# Fitting a minibinder to a MoaD/ThiS family protein

The starting design is an 89-residue minibinder that lays its four-stranded sheet against a MoaD/ThiS family protein from a Candidatus Bathyarchaeota archaeon. All structures here are predictions, and their effects on binding are computed rather than measured.

Target: MLARVVVRFFAWLREEIGVSEIVLDGLGSLADLLSDIRKSLGSRSGAIFEDDGSLRNNVVIAINNRIVSSERSFERISLRDGDIIDIMPLGSGG

Starting design: EKLIETEEVKKLFSRLKKEKIKYEAINDDDDGAYLIITFYSDDGVPVAILRYDDDGGAEFFIDPDFDEKYIAKIKKVVNEFIEEIKKKQ

The binder's first two strands meet the target's C-terminal tail, around P89 to G93, and its A11 to R14 stretch. Binder I49 and F61 rest on a largely nonpolar patch that includes target I67 and M88, while the fourth strand makes backbone hydrogen bonds with target N65 and I67.

Each round mutates the parent sequence, the best design so far, and is compared with it. Mutations are always in the binder, and target residues are identified as such.

## Across the binder's sheet

Round 1. E59 forms a salt bridge with target R8. What does E59F do?

Result: The mutant is less likely to bind, by the model, and has no reliable pose. Phenylalanine cannot pair with arginine's charge as glutamate does, which may explain the setback.

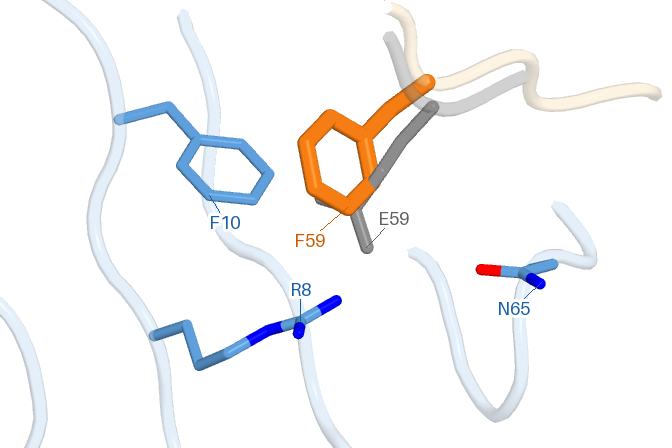
E59F near target R8, F10 and N65, with the old side chain gray, the new one orange and target residues blue. Dashes in these pictures mark polar contacts in a single prediction; the discussion ignores those that don't recur across predictions.

Round 2. I36 lies against target P89, and the backbone of I62 bonds to target N65 and I67. How does I36Q + I62V fare?

Result: It is expected to be a much stronger binder and becomes the parent sequence. Q36 hydrogen-bonds to the backbone of target P89, and V62 keeps the strand pairing, although Y34 leaves target R14 and F60 loses its bond to target N65. An amide plausibly suits the tail's exposed backbone, but neither mutation is tested alone.

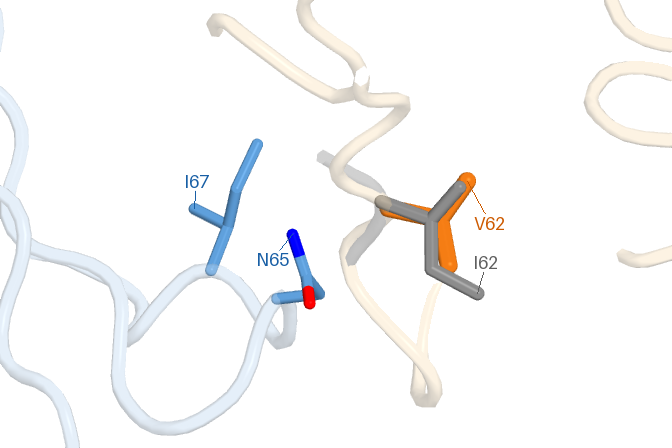
I62V beside target N65 and I67.

Round 3. I49 nestles against target V60, I67 and M88. What follows from I49T?

Result: The mutation is predicted to be severely damaging, and no dependable pose emerges. A hydroxyl is probably a poor match for these greasy neighbors.

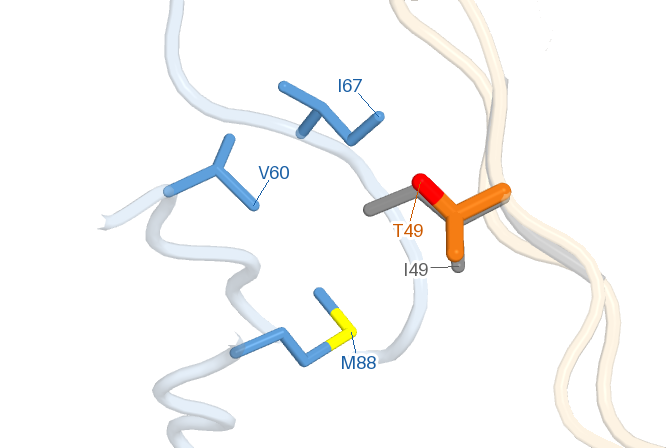
I49T with target V60, I67 and M88.

## The tail and the flanking contacts

Round 4. E24 now only grazes target G91 and S92. What about E24L?

Result: It is predicted to be tolerated, and the parent sequence stays. L24 makes no lasting target contact, suggesting that the glutamate contributes little.

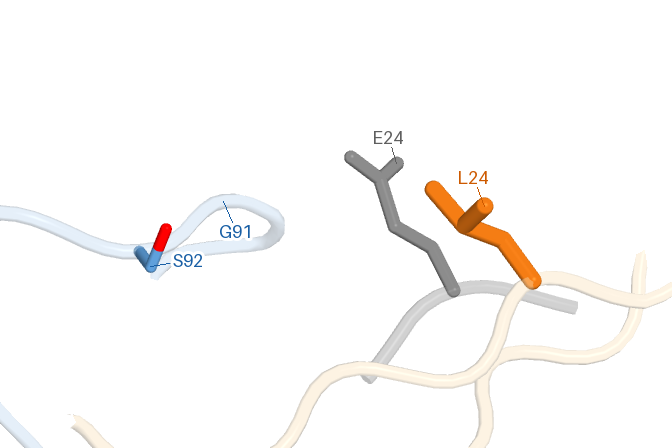
E24L near target G91 and S92.

Round 5. D31 sits in a loop with no consistent target contact. What does D31Y bring?

Result: Expected affinity hardly moves, so D31 remains. The tyrosine reaches target E15, but this peripheral contact seems to add little.

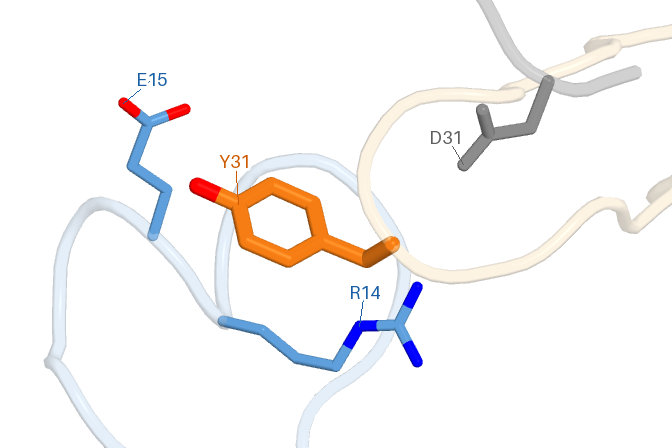
D31Y near target R14 and E15, with the old binder overlaid on the new pose.

Round 6. A48 brushes target I67. How does A48I compare?

Result: The mutant is about as likely to bind, by the model, and is not kept. Isoleucine also just skims target I67, so its extra bulk apparently finds nothing to fill.

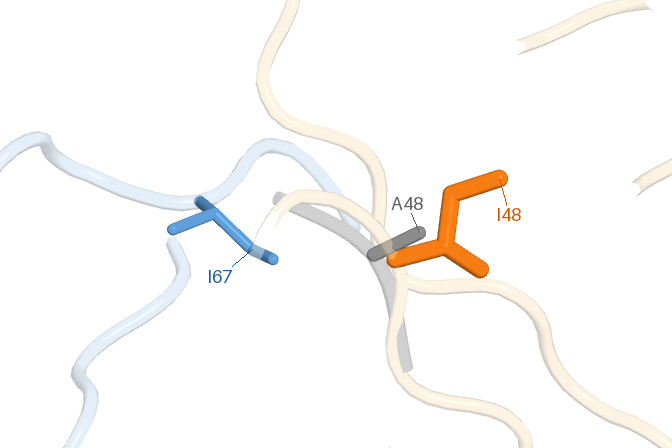
A48I beside target I67.

Round 7. D63 lightly touches target I67 and S69. What happens with D63W?

Result: The mutation is expected to reduce affinity. Tryptophan settles against target V60, I67 and L90, while P46 and I49 lose target V60 and T38 loses target L90. The large ring may displace existing packing.

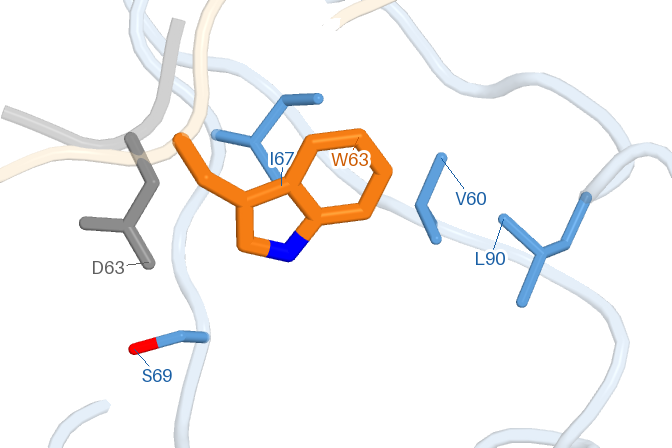
D63W among target V60, I67, S69 and L90.

Round 8. E24 skims target G91 and S92, and Q36 bonds to the backbone of target P89. Where does E24Q + Q36E lead?

Result: This is expected to be a far weaker binder. Q24 still grazes target G91, but E36 loses the hydrogen bond. A carboxylate cannot donate to a backbone carbonyl, making Q36E the likelier cause, though it is not tested separately.

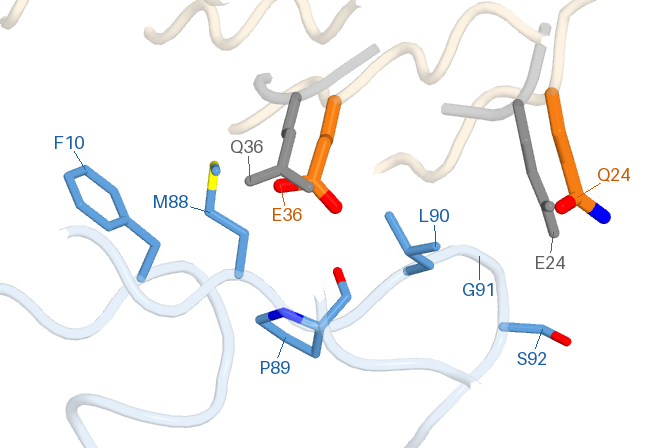
E24Q + Q36E along target M88 to S92, with target F10 also drawn.

## The fourth strand and its neighbors

Round 9. E59 pairs with target R8, and D65 has only a glancing contact with target R72. What does E59P + D65Y do?

Result: The pair is predicted to be highly damaging. Neither new residue holds a target contact. Proline removes the salt bridge and could distort the strand, but D65Y may share the blame.

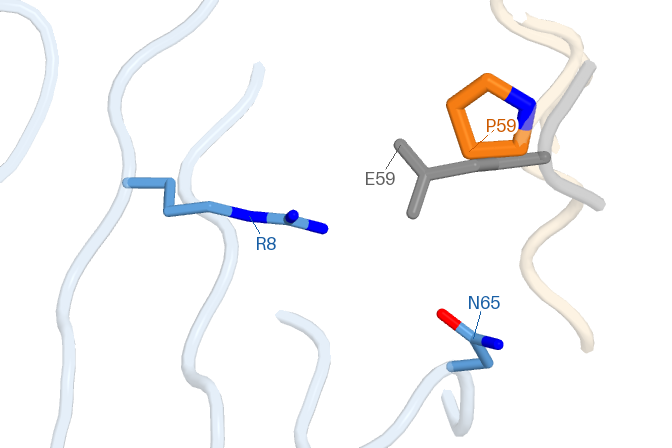
E59P near target R8 and N65.

Round 10. Y40 sits at the fringe of target L90 and G91. What is the effect of Y40R?

Result: Predicted binding is essentially unchanged, and the mutation is set aside. Arginine only brushes target L90, as fits a marginal position.

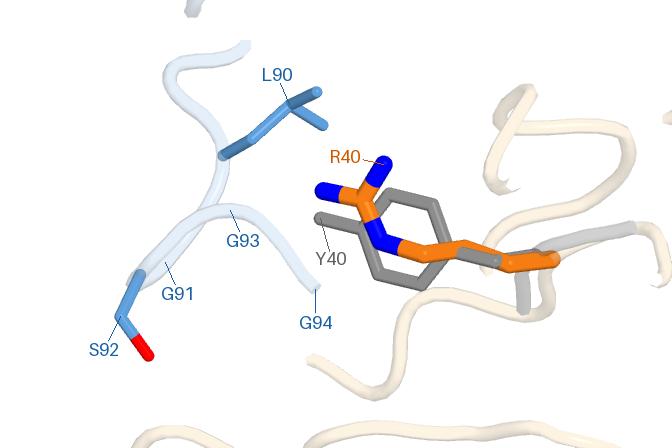
Y40R beside the target tail, L90 to G94.

Round 11. Y34 grazes target F10 and A11, while I49 contacts target V60, I67 and M88. How does Y34K + I49V perform?

Result: Together they are predicted to be tolerated, without displacing the parent sequence. K34 has no stable contact, and V49 retains only target M88. Valine is about the size of threonine, so polarity rather than size probably explains round 3.

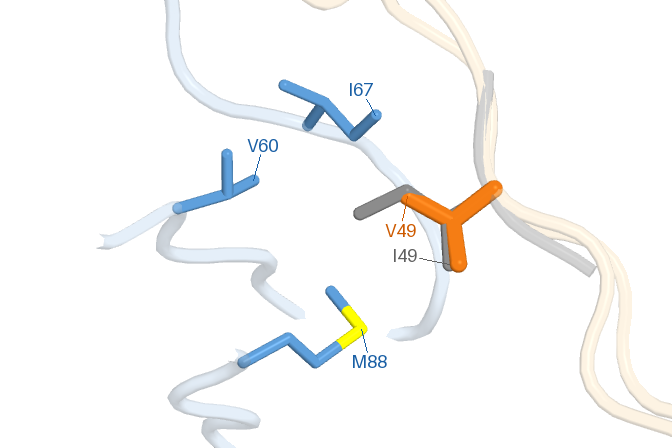
I49V with target V60, I67 and M88.

Round 12. F61 covers target A62, N65, I67, D86 and M88, and P64 leans on target R66. What comes of F61Y + P64K?

Result: The model rates binding as about equally likely, so neither is retained. Y61 keeps the packing and adds a hydrogen bond to target D86, while K64 puts a positive charge beside target R66. These effects might cancel, or both might be small.

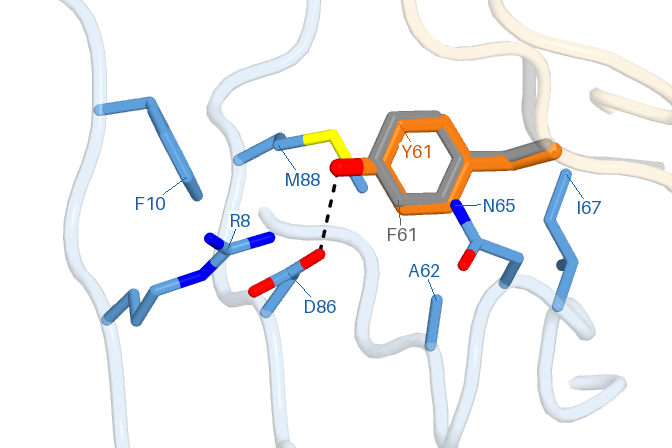
F61Y amid target A62, N65, I67, D86 and M88.

## Along the tail

Round 13. E24 makes light contact with target G91 and S92. What does shortening it with E24D do?

Result: No real change in affinity is expected, and E24 stays. Aspartate still grazes target G91, again suggesting an undemanding position.

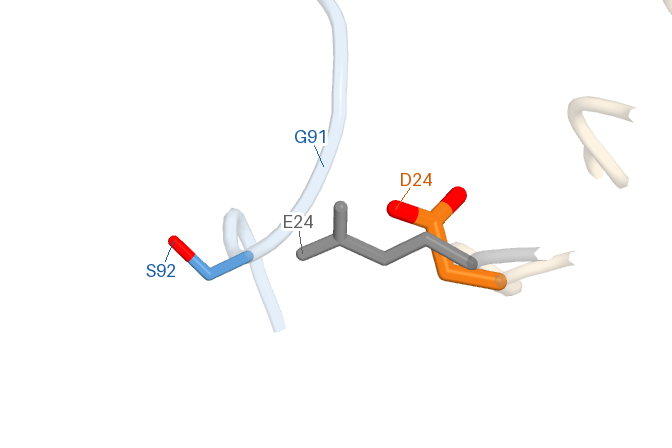
E24D near target G91 and S92.

Round 14. I26 rests on target G91, and Y40 skirts target L90 and G91. What about I26S + Y40L?

Result: The combination is predicted to be tolerated but is not carried forward. Serine still meets target G91, whereas L40 makes no regular contact. Neither original side chain appears essential.

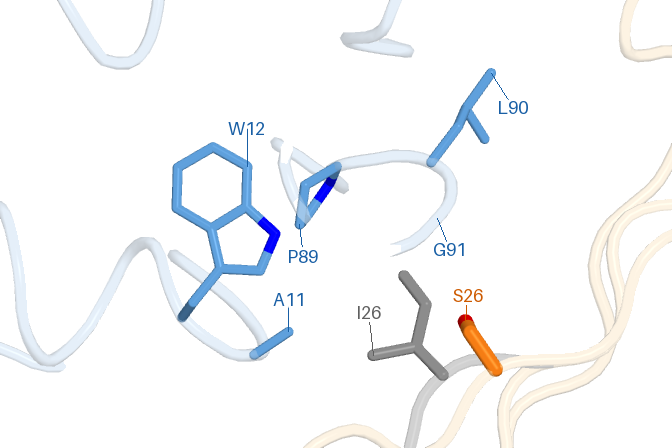
I26S near target A11, W12 and P89 to G91.

## The central patch and its rim

Round 15. The ring of F61 spans target A62, N65, I67, D86 and M88. How does F61L fare?

Result: The mutation is expected to enhance affinity, giving a new parent sequence. Leucine contacts only target N65 and M88. Binder P46 and I49 also leave target V60, and V62 loses its backbone bond to target N65. A smaller side chain may let the surfaces settle more comfortably, but the contacts alone do not explain the gain.

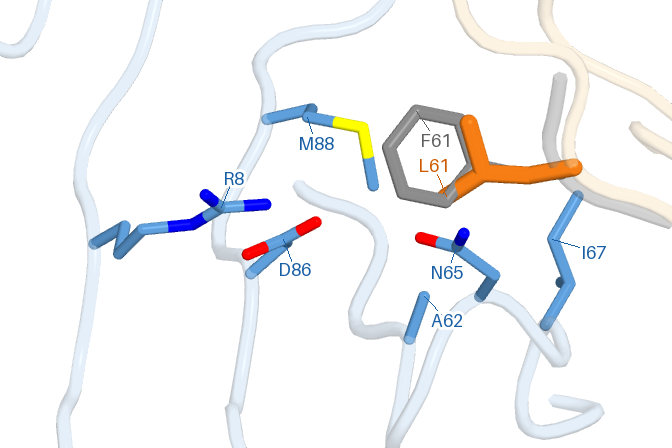
F61L amid target A62, N65, I67, D86 and M88.

Round 16. E59 bridges to target R8 but also lies near the like-charged target D86. What does E59S do?

Result: A weaker binder is expected. Serine has no persistent target contact, so the lost salt bridge seems to outweigh any relief from repulsion.

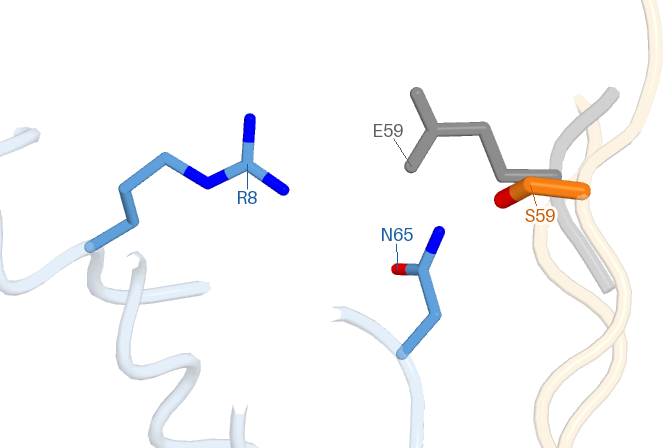
E59S near target R8 and N65.

Round 17. I26 lies on target P89 and G91, and L61 on target N65 and M88. What follows from I26D + L61F?

Result: The mutant is less likely to bind, by the model. D26 keeps only target G91. F61 regains broad packing, but R51 loses a salt bridge with target D86. Restoring the ring probably undoes round 15, though I26D may contribute.

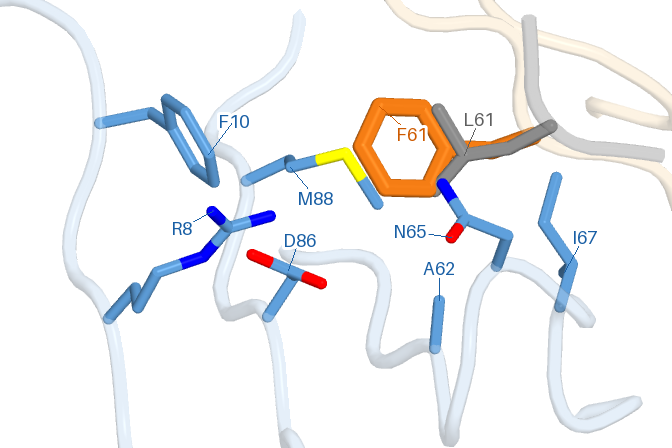
L61F among target F10, A62, N65, I67, D86 and M88.

Round 18. D31 still has no settled target contact. What does D31Y do now that L61 is present?

Result: This time it is predicted to be damaging. Tyrosine lies against target R14 and E15, contacts that offer no clear reason for the decline. A mutation's effect can evidently depend on its parent sequence.

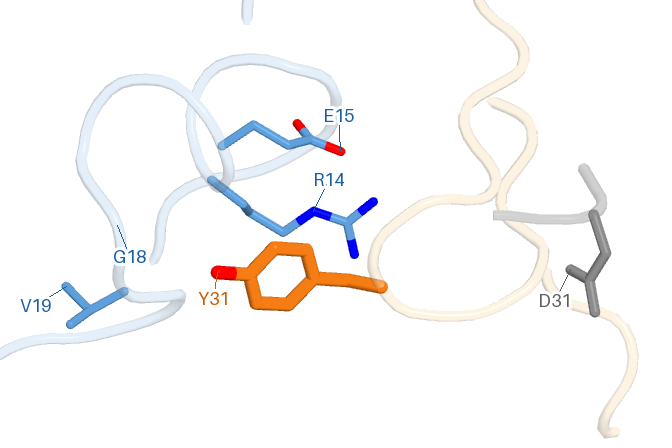
D31Y near target R14, E15, G18 and V19, with the old binder overlaid on the new pose.

Round 19. T38 brushes target L90, and E59 pairs with target R8 close to target D86. How does T38V + E59N compare?

Result: The pair is expected to reduce affinity sharply, and the pose becomes uncertain. Losing the charge at 59 fits the earlier rounds, but T38V may add to the damage.

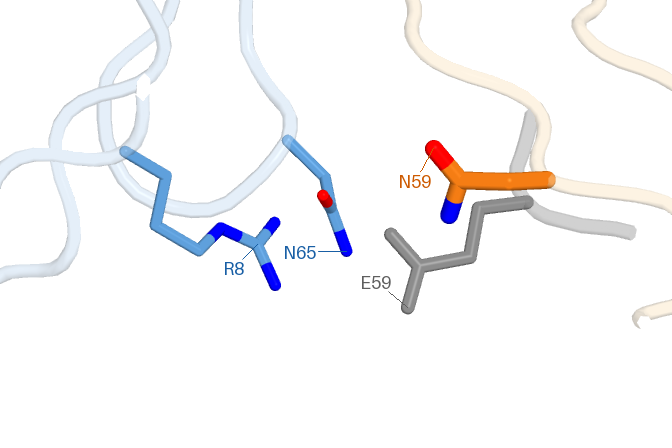
E59N near target R8 and N65.

## What the target wants

The best design comes from round 15 and carries I36Q + F61L + I62V. It has a confidently modelled interface and is expected to be a much stronger binder than the starting design.

Final design: EKLIETEEVKKLFSRLKKEKIKYEAINDDDDGAYLQITFYSDDGVPVAILRYDDDGGAEFLVDPDFDEKYIAKIKKVVNEFIEEIKKKQ

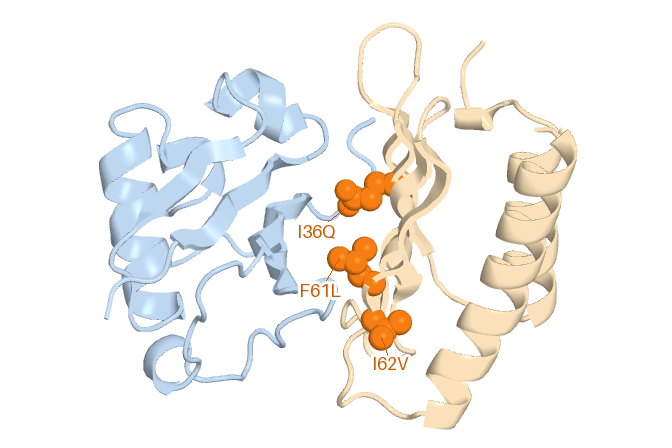
The final complex, with the target pale blue, the binder pale orange and the side chains that differ from the start as orange spheres.

The predictions favor a compact nonpolar center around target M88: isoleucine or valine at binder position 49, and leucine over phenylalanine at 61. Around it, they favor glutamate at 59 to pair with target R8, and glutamine at 36 to bond with the backbone of target P89. Q36 arrived together with V62, whose backbone pairs with target I67, so their shares are unresolved. In the final model, binder R51 also bridges to target D86.

Binder positions 24, 26, 34, 40 and 48 appear more forgiving. The predictions argue against threonine at 49, removing the charge at 59, bulky aromatics at 63 or 31, and probably an acid at 36. Against this target, extra contacts alone do not mean stronger predicted binding.